# Nanobody variants against a Marinomonas Hpt domain protein

The target, an Hpt domain protein from Marinomonas: MVVDHPHFKSLKDILGRDKLVKVARSYEQDSQAKLIALEQAVQADDLDDVTHLSHSLKSASSNLALVSLASLFAQMEANASQGQTDALGELLQAAKAEYPAALRTLHELL

The starting nanobody (numbered sequentially, not by an antibody scheme): EVQLVESGGGLVQPGRSLTLSCAASGFTSGDYVAGWYRQAPGKQRELVAAILDGVTNYADSVKGRFTISRDNAKNSIYLQMNSLRPEDTALYYCAILILDVLLRGNPSREQYWGQGTQVTVSS

Predicted complex (target, then binder):
């Protein structure tokens, strides 16, 4: 499931569509930059950076009900914080593959 | 456990101002949907103001008079209420909405409420 629909409906009811669009646009800009930085951190085995960037991306994705992306970033955060590197590359590629679909679904639901 | 404690309510004359505070504890700091709701006697609870990532939304009845704000360092949410009217009399609740992403399970939607603080606007 790309989006948690009950949470997304709650966001629209609470913030209204126009305000939620503003949050979503800020997310797109910030998450694109952080995803690039996350890839660099994984390639450099900089586990502190992977942990911090994954945490930020998880939180931002969860705020917009993007549960599939948030789960992938949560797994990256958990692995990096425990010093485990084996799965990070695969998790990053899954997140990069999911990201366009998550943004498309978000825009369709707005 | 997440706890929300409201303060700042009281009895005030029409046209005066009041600031409500909500101290949040029991979770890792981060952004979440926060809001103020109110319930007058015999009426349903209604959203007054909400904030997420610096973006705010207000009920039509309070636009231009009320301002929601958030201090992440203090983990606190505020409602500045100006030009108070008798119809603003209500029990005011702080609330937050969090989506907790489970590593192997379904995501968990969690909504937390304070106990409320009474605002009474009367001559």
């Amino acid at each position: 499931m790309v989006v948690d629909h009950p949470h997304f409906k709650s966001l629209k009811d609470i913030l209204g569509r126009d305000k939620l669009v503003k949050v979503a646009r800020s997310y797109e800009q910030d998450s694109q930059a952080k995803l690039i930085a996350l890839e660099q951190a994984v390639q450099a085995d900089d586990l502190d950076d992977v942990t911090h960037l994954s945490h930020s991306l998880k939180s931002a994705s969860s705020n917009l009900a993007l549960v599939s992306l948030a789960s992938l970033f949560a797994q990256m955060e958990a692995n990096a914080s425990q010093g485990q590197t084996d799965a990070l590359g695969e998790l990053l590629q899954a997140a990069k593959a999911e990201y366009p679909a998550a943004l498309r679904t978000l825009h369709e639901l707005l | 456990e997440v706890q929300l404690v409201e303060s700042g309510g009281g009895l005030v004359q029409p046209g005066r101002s009041l600031t409500l505070s909500c101290a949040a504890s029991g979770f890792t700091s981060g952004d979440y949907v926060a809001g103020w709701y109110r319930q007058a006697p015999g009426k349903q609870r209604e959203l007054v103001a909400a904030i997420l990532d610096g973006v705010t939304n207000y009920a039509d009845s309070v636009k231009g008079r009320f301002t929601i704000s958030r201090d992440n360092a203090k983990n606190s949410i505020y409602l500045q209420m100006n030009s108070l009217r008798p119809e603003d009399t209500a029990l005011y609740y702080c609330a937050i909405l969090i989506l907790d992403v489970l590593l192997r399970g379904n995501p968990s939607r969690e909504q937390y409420w304070g106990q409320g603080t009474q605002v009474t606007v009367s001559s």

All structures and effects on binding here are computed predictions, not measurements.

## CDR1, CDR2 and the patch around target Ile14 and Leu15

Trial 1 makes Y32S/V33M in CDR1, and the calculation strongly disfavors it. In the starting design, binder Val33 rests against target Ile14, while Tyr32 only grazes target Asn63. The variant cannot be placed reliably on the target. Methionine may be too long, or the lost aromatic ring may support the loop. The starting design remains the incumbent, the best so far, on which each trial builds.

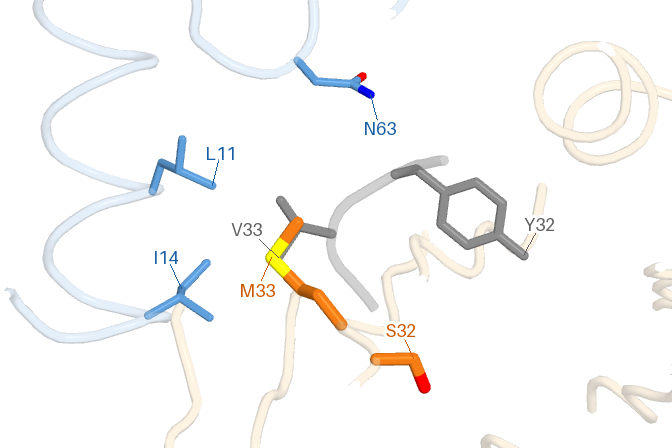
Y32S/V33M near target Leu11, Ile14 and Asn63, with old side chains in gray, new ones in orange and target residues in blue. Each close-up shows one of several predicted models, with close polar atoms joined by dashes; some don't hold up in repeat predictions, and the text doesn't count them.

Trial 2 pairs changes in CDR2 and CDR3, V55T/L99W, and predicted binding is much weaker. Binder Val55 lies against target Lys19 and Val23, and Leu99 sits among target Asp4, His7, Ser62, Ala65 and Val67. No dependable complex emerges for the variant. Either a hydroxyl in a nonpolar contact or the bulk of tryptophan could be responsible.

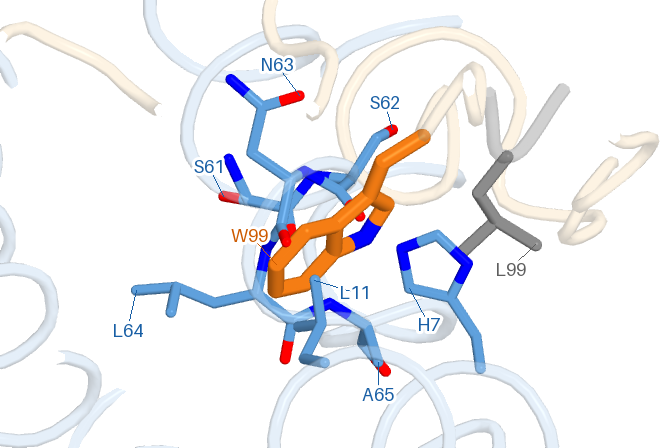
L99W overlaid on the earlier pose, with target His7, Leu11 and Ser61 through Ala65.

Trial 3, N57R in CDR2, is strongly disfavored. Binder Asn57 hydrogen-bonds to the backbone of target Ile14 and Leu15 and also leans on Leu15. Backbone groups offer little positional freedom, so the much longer arginine probably cannot reproduce these bonds, though its own placement is uncertain.

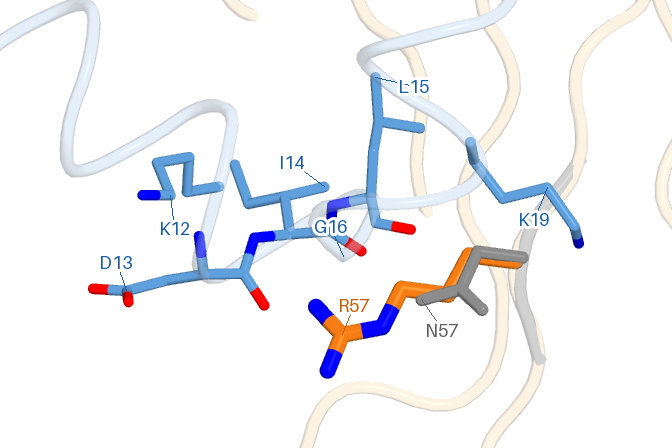
N57R overlaid on the earlier pose, beside target Lys12 through Gly16 and Lys19.

Trial 4 introduces D53P/V55I in CDR2, and predicted binding is weaker. Binder Ile55 keeps valine's contacts with target Lys19 and Val23 and also reaches Leu15 and Lys22. Binder position 53 trades a faint contact with target Ser26 for one with Asn63. Elsewhere, binder Leu52 leaves target Leu15, and Asp31 loses its backbone hydrogen bond to target Asn63. The larger isoleucine or the rigid proline may shift the loop at its neighbors' expense.

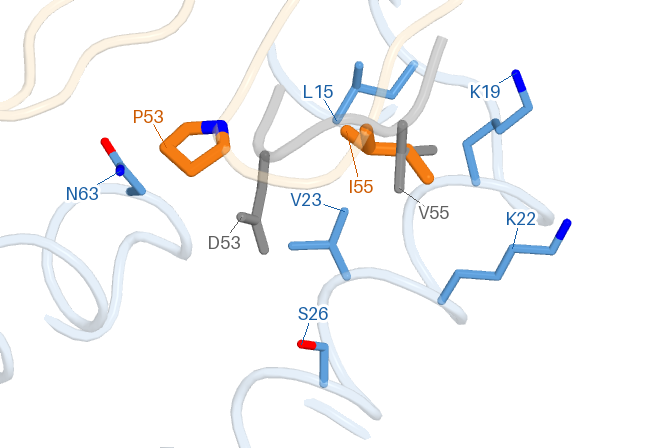
D53P/V55I with target Leu15, Lys19, Lys22, Val23, Ser26 and Asn63.

Trial 5 places G30D in CDR1 and is disfavored by a wide margin. Binder Gly30 has no consistent target contact, and the variant has no reliable placement, so contacts do not explain the result. One possibility is that a new negative charge is poorly tolerated beside binder Asp31.

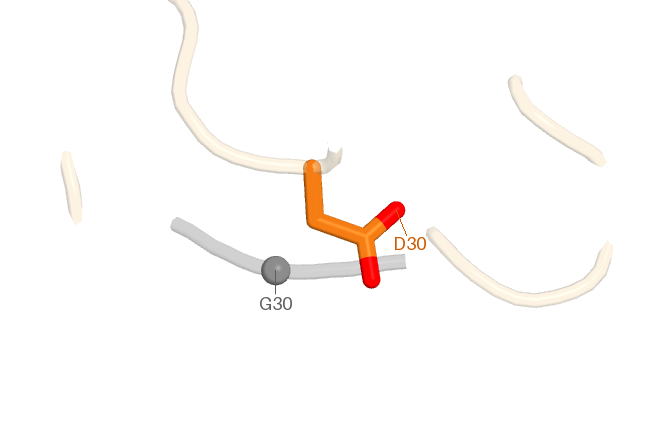
G30D, with no target residue near enough to be drawn.

In trial 6, L52A in CDR2 makes predicted binding far weaker. Binder Leu52 spans target Leu15 and Asn63, and with alanine the binding arrangement becomes uncertain. A lone methyl group probably leaves this partly hydrophobic space unfilled.

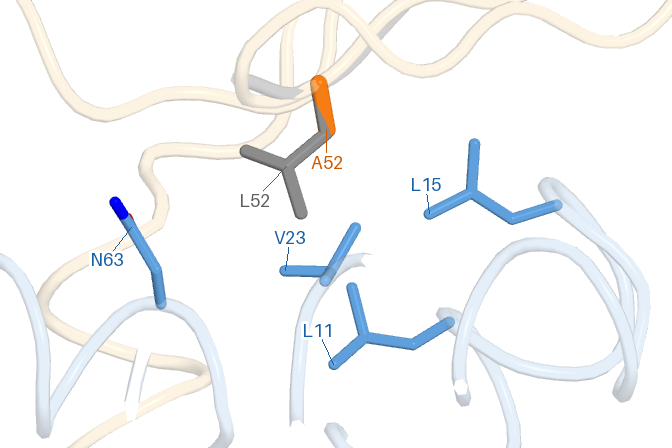
L52A superposed on the earlier pose, facing target Leu11, Leu15, Val23 and Asn63.

## CDR2 and the CDR3 face along target Ser62 to Gln75

Trial 7 combines L52F/V101T, and the calculation strongly disfavors the pair. Binder Phe52 retains target Leu15 and Asn63 and adds Leu11 and Val23. In CDR3, Val101 contacts target Ser62, Ala70 and Ser71, whereas Thr101 keeps only Ala70. Binder Leu99 gains a backbone hydrogen bond to target Ser62, but Asp31 loses its bond to target Asn63. The ring may displace the binder, or the more polar threonine may pack less well. Touching more of the target at one position does not ensure a better interface.

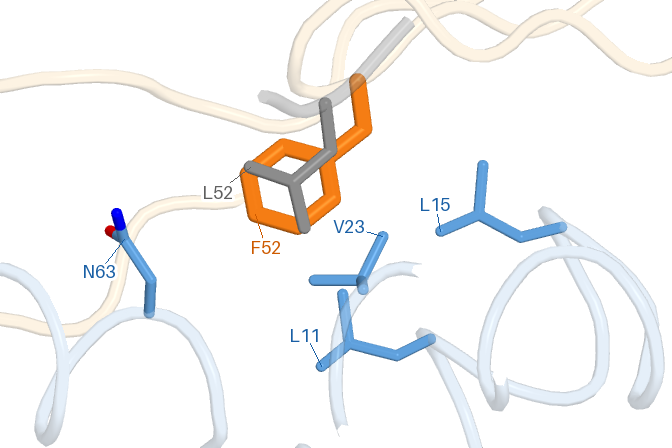
L52F among target Leu11, Leu15, Val23 and Asn63.

Trial 8 puts L99Y/L103P into CDR3, with much weaker predicted binding. Binder Leu99 occupies the site around target His7 and Ser62, and Leu103 covers target Ala74 and Gln75. The variant's contacts cannot be assigned with confidence. In this sequence background, the loop may be unable to accommodate the larger ring, the stiffer backbone or both.

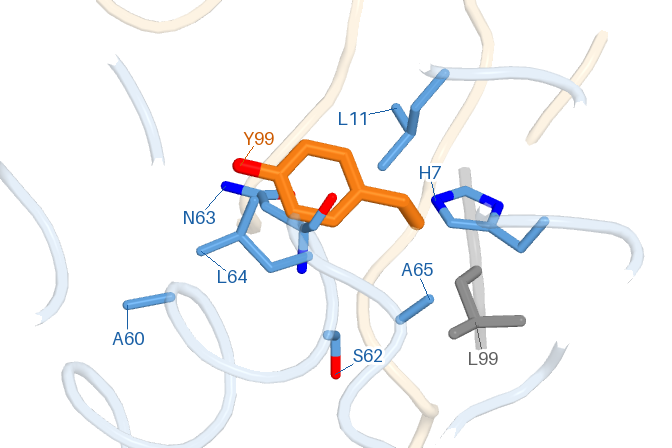
L99Y superposed on the earlier pose, near target His7, Leu11, Ala60 and Ser62 through Ala65.

Trial 9, N57D, is heavily disfavored and yields no trustworthy complex. Aspartate nearly matches asparagine in shape, but it is charged and lacks the amide's hydrogen-bond donor. Together with the arginine result, this suggests that the backbone at target Ile14 and Leu15 suits a short, neutral donor.

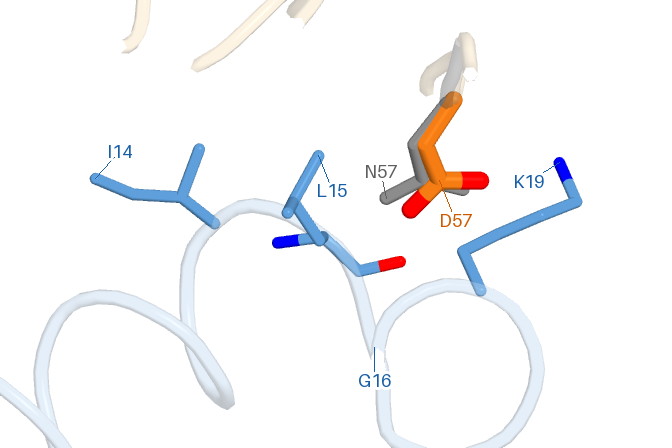
N57D overlaid on the earlier pose, next to target Ile14, Leu15, Gly16 and Lys19.

Trial 10 tests L103V in CDR3, and predicted binding is far weaker. Binder Leu103 lies across target Ala74 and Gln75, while the valine variant has no well-defined position. Valine is hydrophobic too, so its shorter reach or the effect of its branching on loop shape is the likelier cause.

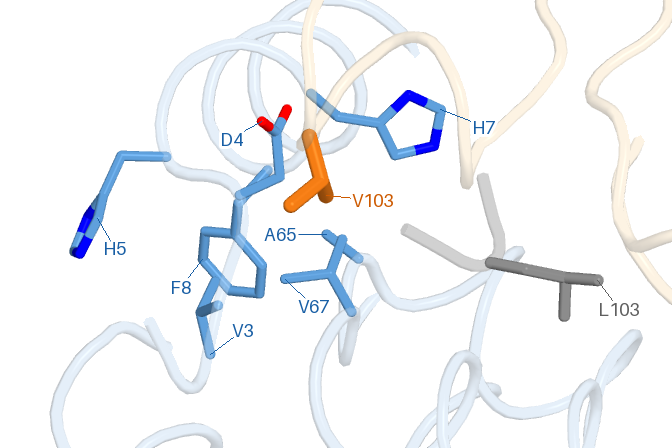
L103V laid onto the earlier pose, with target residues including Val3, Asp4, His7, Phe8 and Val67.

Trial 11 makes L52E/D53T in CDR2, which the calculation strongly disfavors. Binder Asp53 only brushes target Ser26, whereas Leu52 sits against target Leu15 and Asn63. Burying glutamate's charge there would plausibly be costly. Without a reliable structure or a separate test of each change, however, threonine's share is unknown.

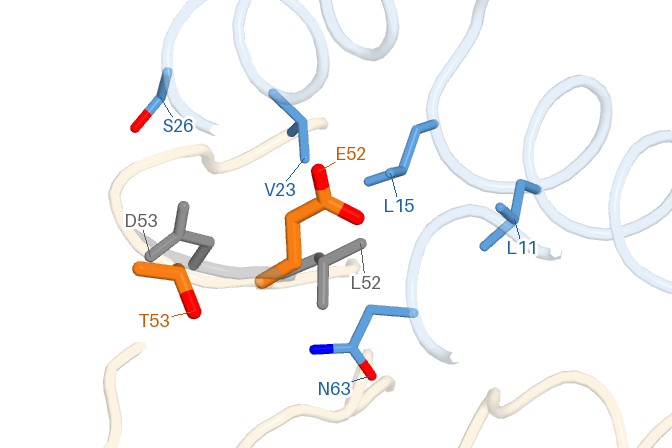
L52E/D53T laid onto the earlier pose, with target Leu11, Leu15, Val23, Ser26 and Asn63.

With N57S/L97Y in trial 12, predicted binding is much weaker, and the binder's position is unresolved. Serine may be too short to reach the target backbone as Asn57 does. In CDR3, tyrosine may crowd the spot where Leu97 meets target His7. The starting design is still the incumbent.

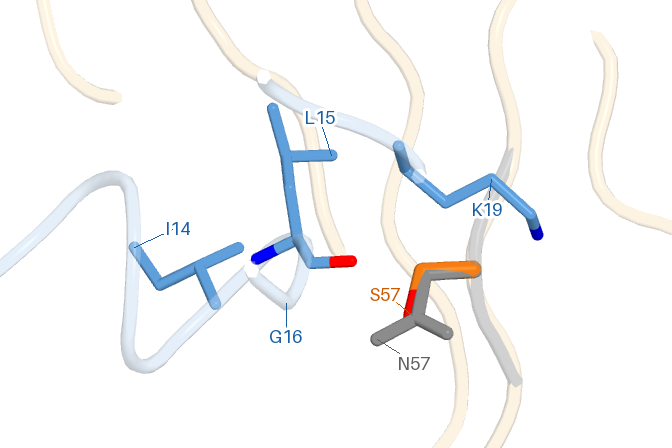
N57S superposed on the earlier pose, beside target Ile14, Leu15, Gly16 and Lys19.

## Around target Ser59, Asn63 and the N-terminal helix

Trial 13 makes D31A in CDR1, and the calculation favors it. Binder Asp31 forms a backbone hydrogen bond to target Asn63, whereas Ala31 settles against target Ser59. A small, uncharged side chain may approach this helix more easily, since it avoids the cost of stripping water from a carboxylate. The D31A variant becomes the incumbent.

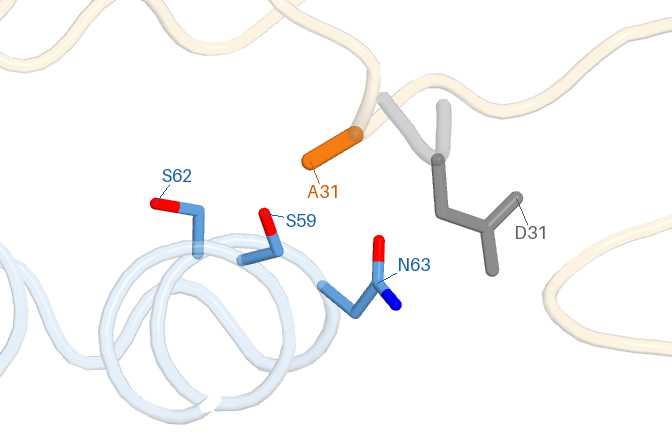
D31A with target Ser59, Ser62 and Asn63, the old binder overlaid on the new pose.

Trial 14 adds L52F/D53E and is strongly disfavored. In the incumbent, Leu52 still contacts target Leu15 and Asn63, and Asp53 skims Asn63. The new side chains cannot be located with confidence. Both variants containing Phe52 fare poorly, which hints that the ring is too large, but each carries a second change.

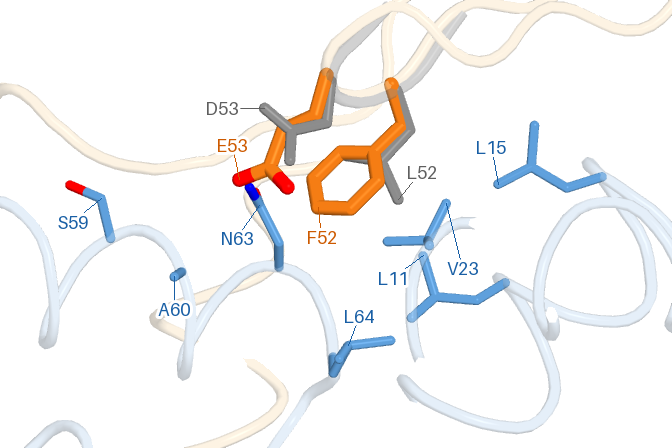
L52F/D53E overlaid on the earlier pose, with target residues including Leu11, Leu15, Val23, Ser59 and Asn63.

Trial 15, R109N in CDR3, gives much weaker predicted binding. Binder Arg109 runs along target Pro6 and His7 and hydrogen-bonds to Ser10, while Asn109 retains only His7. Binder Val33 and Leu97 gain target Leu11 and Ser10, respectively, but Ala31 loses target Ser59 and Leu103 loses target Ala74. Arginine's long arm and polar tip appear to help set the whole binder's orientation.

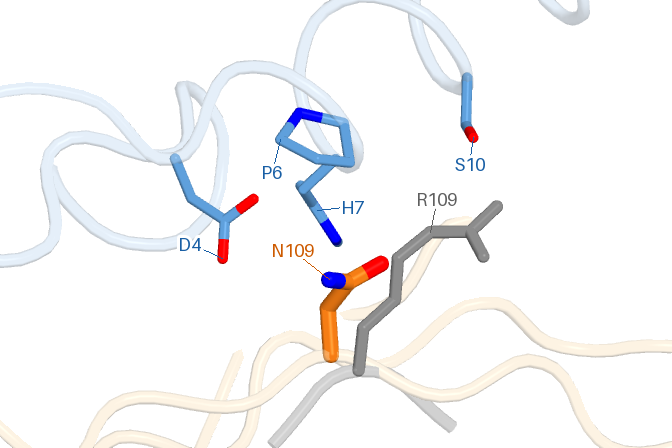
R109N beside target Asp4, Pro6, His7 and Ser10.

## CDR3 and CDR1 near target Asp4, Gln75 and His55

Trial 16 applies L99Y/L103P to the D31A incumbent, and predicted binding is stronger. Binder Tyr99 keeps leucine's contacts with target Asp4 and His7, exchanges Ala65 and Val67 for Ser62, and hydrogen-bonds to Asp4. Binder Pro103 stays on target Ala74 and Gln75 and adds a backbone hydrogen bond to Gln75. Binder Asn57 also gains target Lys19, while Ala31 leaves target Ser59.

Tyrosine's ring and hydroxyl plausibly suit this partly polar site, and proline may steady the loop. The same pair is strongly disfavored in trial 8, where the only difference is Asp31, so its predicted benefit depends on a residue in another loop. Both changes are carried forward.

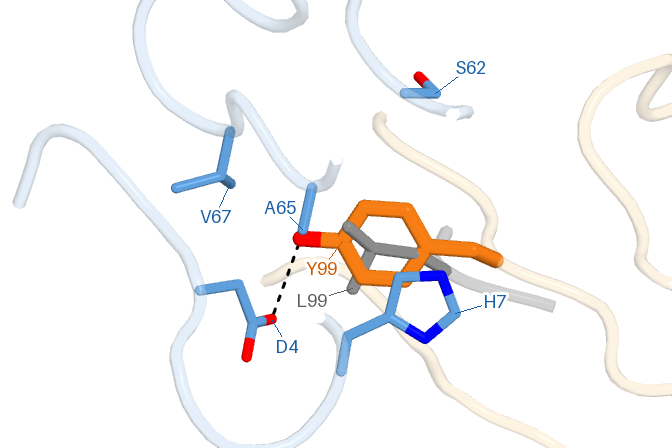
L99Y among target Asp4, His7, Ser62, Ala65 and Val67.

Trial 17 makes A31S/P103V and is disfavored by a large margin. Binder Ala31 now rests on target Ser62, whereas serine makes only glancing contact with Ser59, Ser62 and Asn63. Binder Val103 has no consistent partner, giving up proline's packing and hydrogen bond, and Asn57 loses target Lys19. As in trial 10, valine seems a poor fit at 103, although serine may contribute.

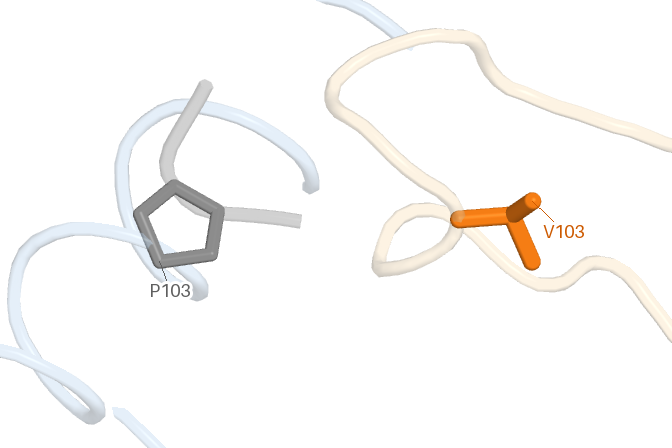
P103V with the old binder overlaid on the new pose and no target residue close enough to be drawn.

Trial 18 introduces G30D/D53A, which the calculation favors. Binder Gly30 only grazes target Asn63, but Asp30 hydrogen-bonds to target His55, a natural partner for a carboxylate. Binder position 53 stays peripheral: aspartate brushes target Asn63, and alanine brushes Val23 and Asn63. The new bond is a plausible source of the gain, yet G30D is strongly disfavored in trial 5. Removing binder Asp31 or Asp53, or altering CDR3, may be what makes it acceptable here. Neither change can be credited alone, and both are kept.

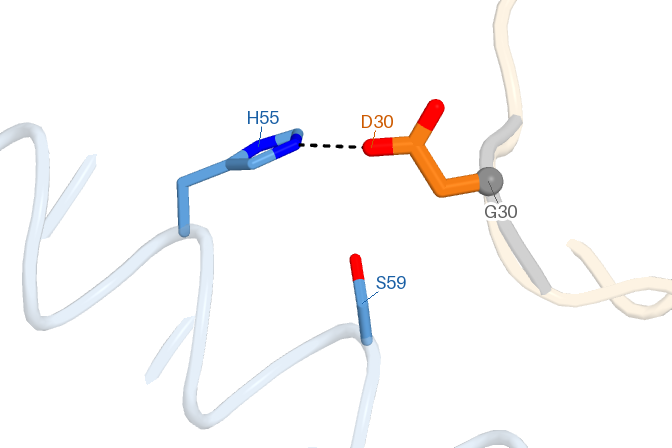
G30D beside target His55 and Ser59.

## The whole interface

The best design overall carries G30D/D31A/D53A/L99Y/L103P, and its predicted binding is far stronger than the starting design's, with a confidently modelled interface.

Its sequence: EVQLVESGGGLVQPGRSLTLSCAASGFTSDAYVAGWYRQAPGKQRELVAAILAGVTNYADSVKGRFTISRDNAKNSIYLQMNSLRPEDTALYYCAILIYDVLPRGNPSREQYWGQGTQVTVSS

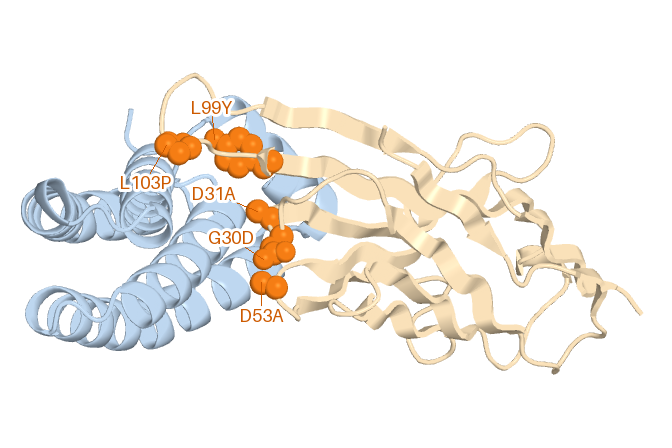
The final complex, with the target in pale blue, the binder in pale orange and side chains that differ from the start as orange spheres.

On the target patch formed by Ile14, Leu15, Lys19 and Val23, the predictions favor moderately sized aliphatic binder residues: Val33, Leu52 and Val55. Beside them, binder Thr56 makes a backbone hydrogen bond to target Lys19, and Asn57 offers a neutral amide to the target backbone.

In CDR3, they favor the long, hydrogen-bonding Arg109 at target His7 and Ser10, with nonpolar support from Leu97, Val101 and Pro107. Once the small, neutral Ala31 is present, they prefer Tyr99 at target Asp4 together with Pro103 at target Ser71, Ala74 and Gln75. In that background, Asp30 facing target His55 is favored jointly with Ala53.

The clearest binder changes to avoid, each disfavored on its own, are alanine at 52, arginine or aspartate at 57, valine at 103 and asparagine at 109. Phenylalanine or glutamate at 52 and tryptophan at 99 are suspect, though seen only alongside other changes. The predicted preferences at 30, 99 and 103 reverse with context, so those positions are best judged together with the rest of the binder's loops.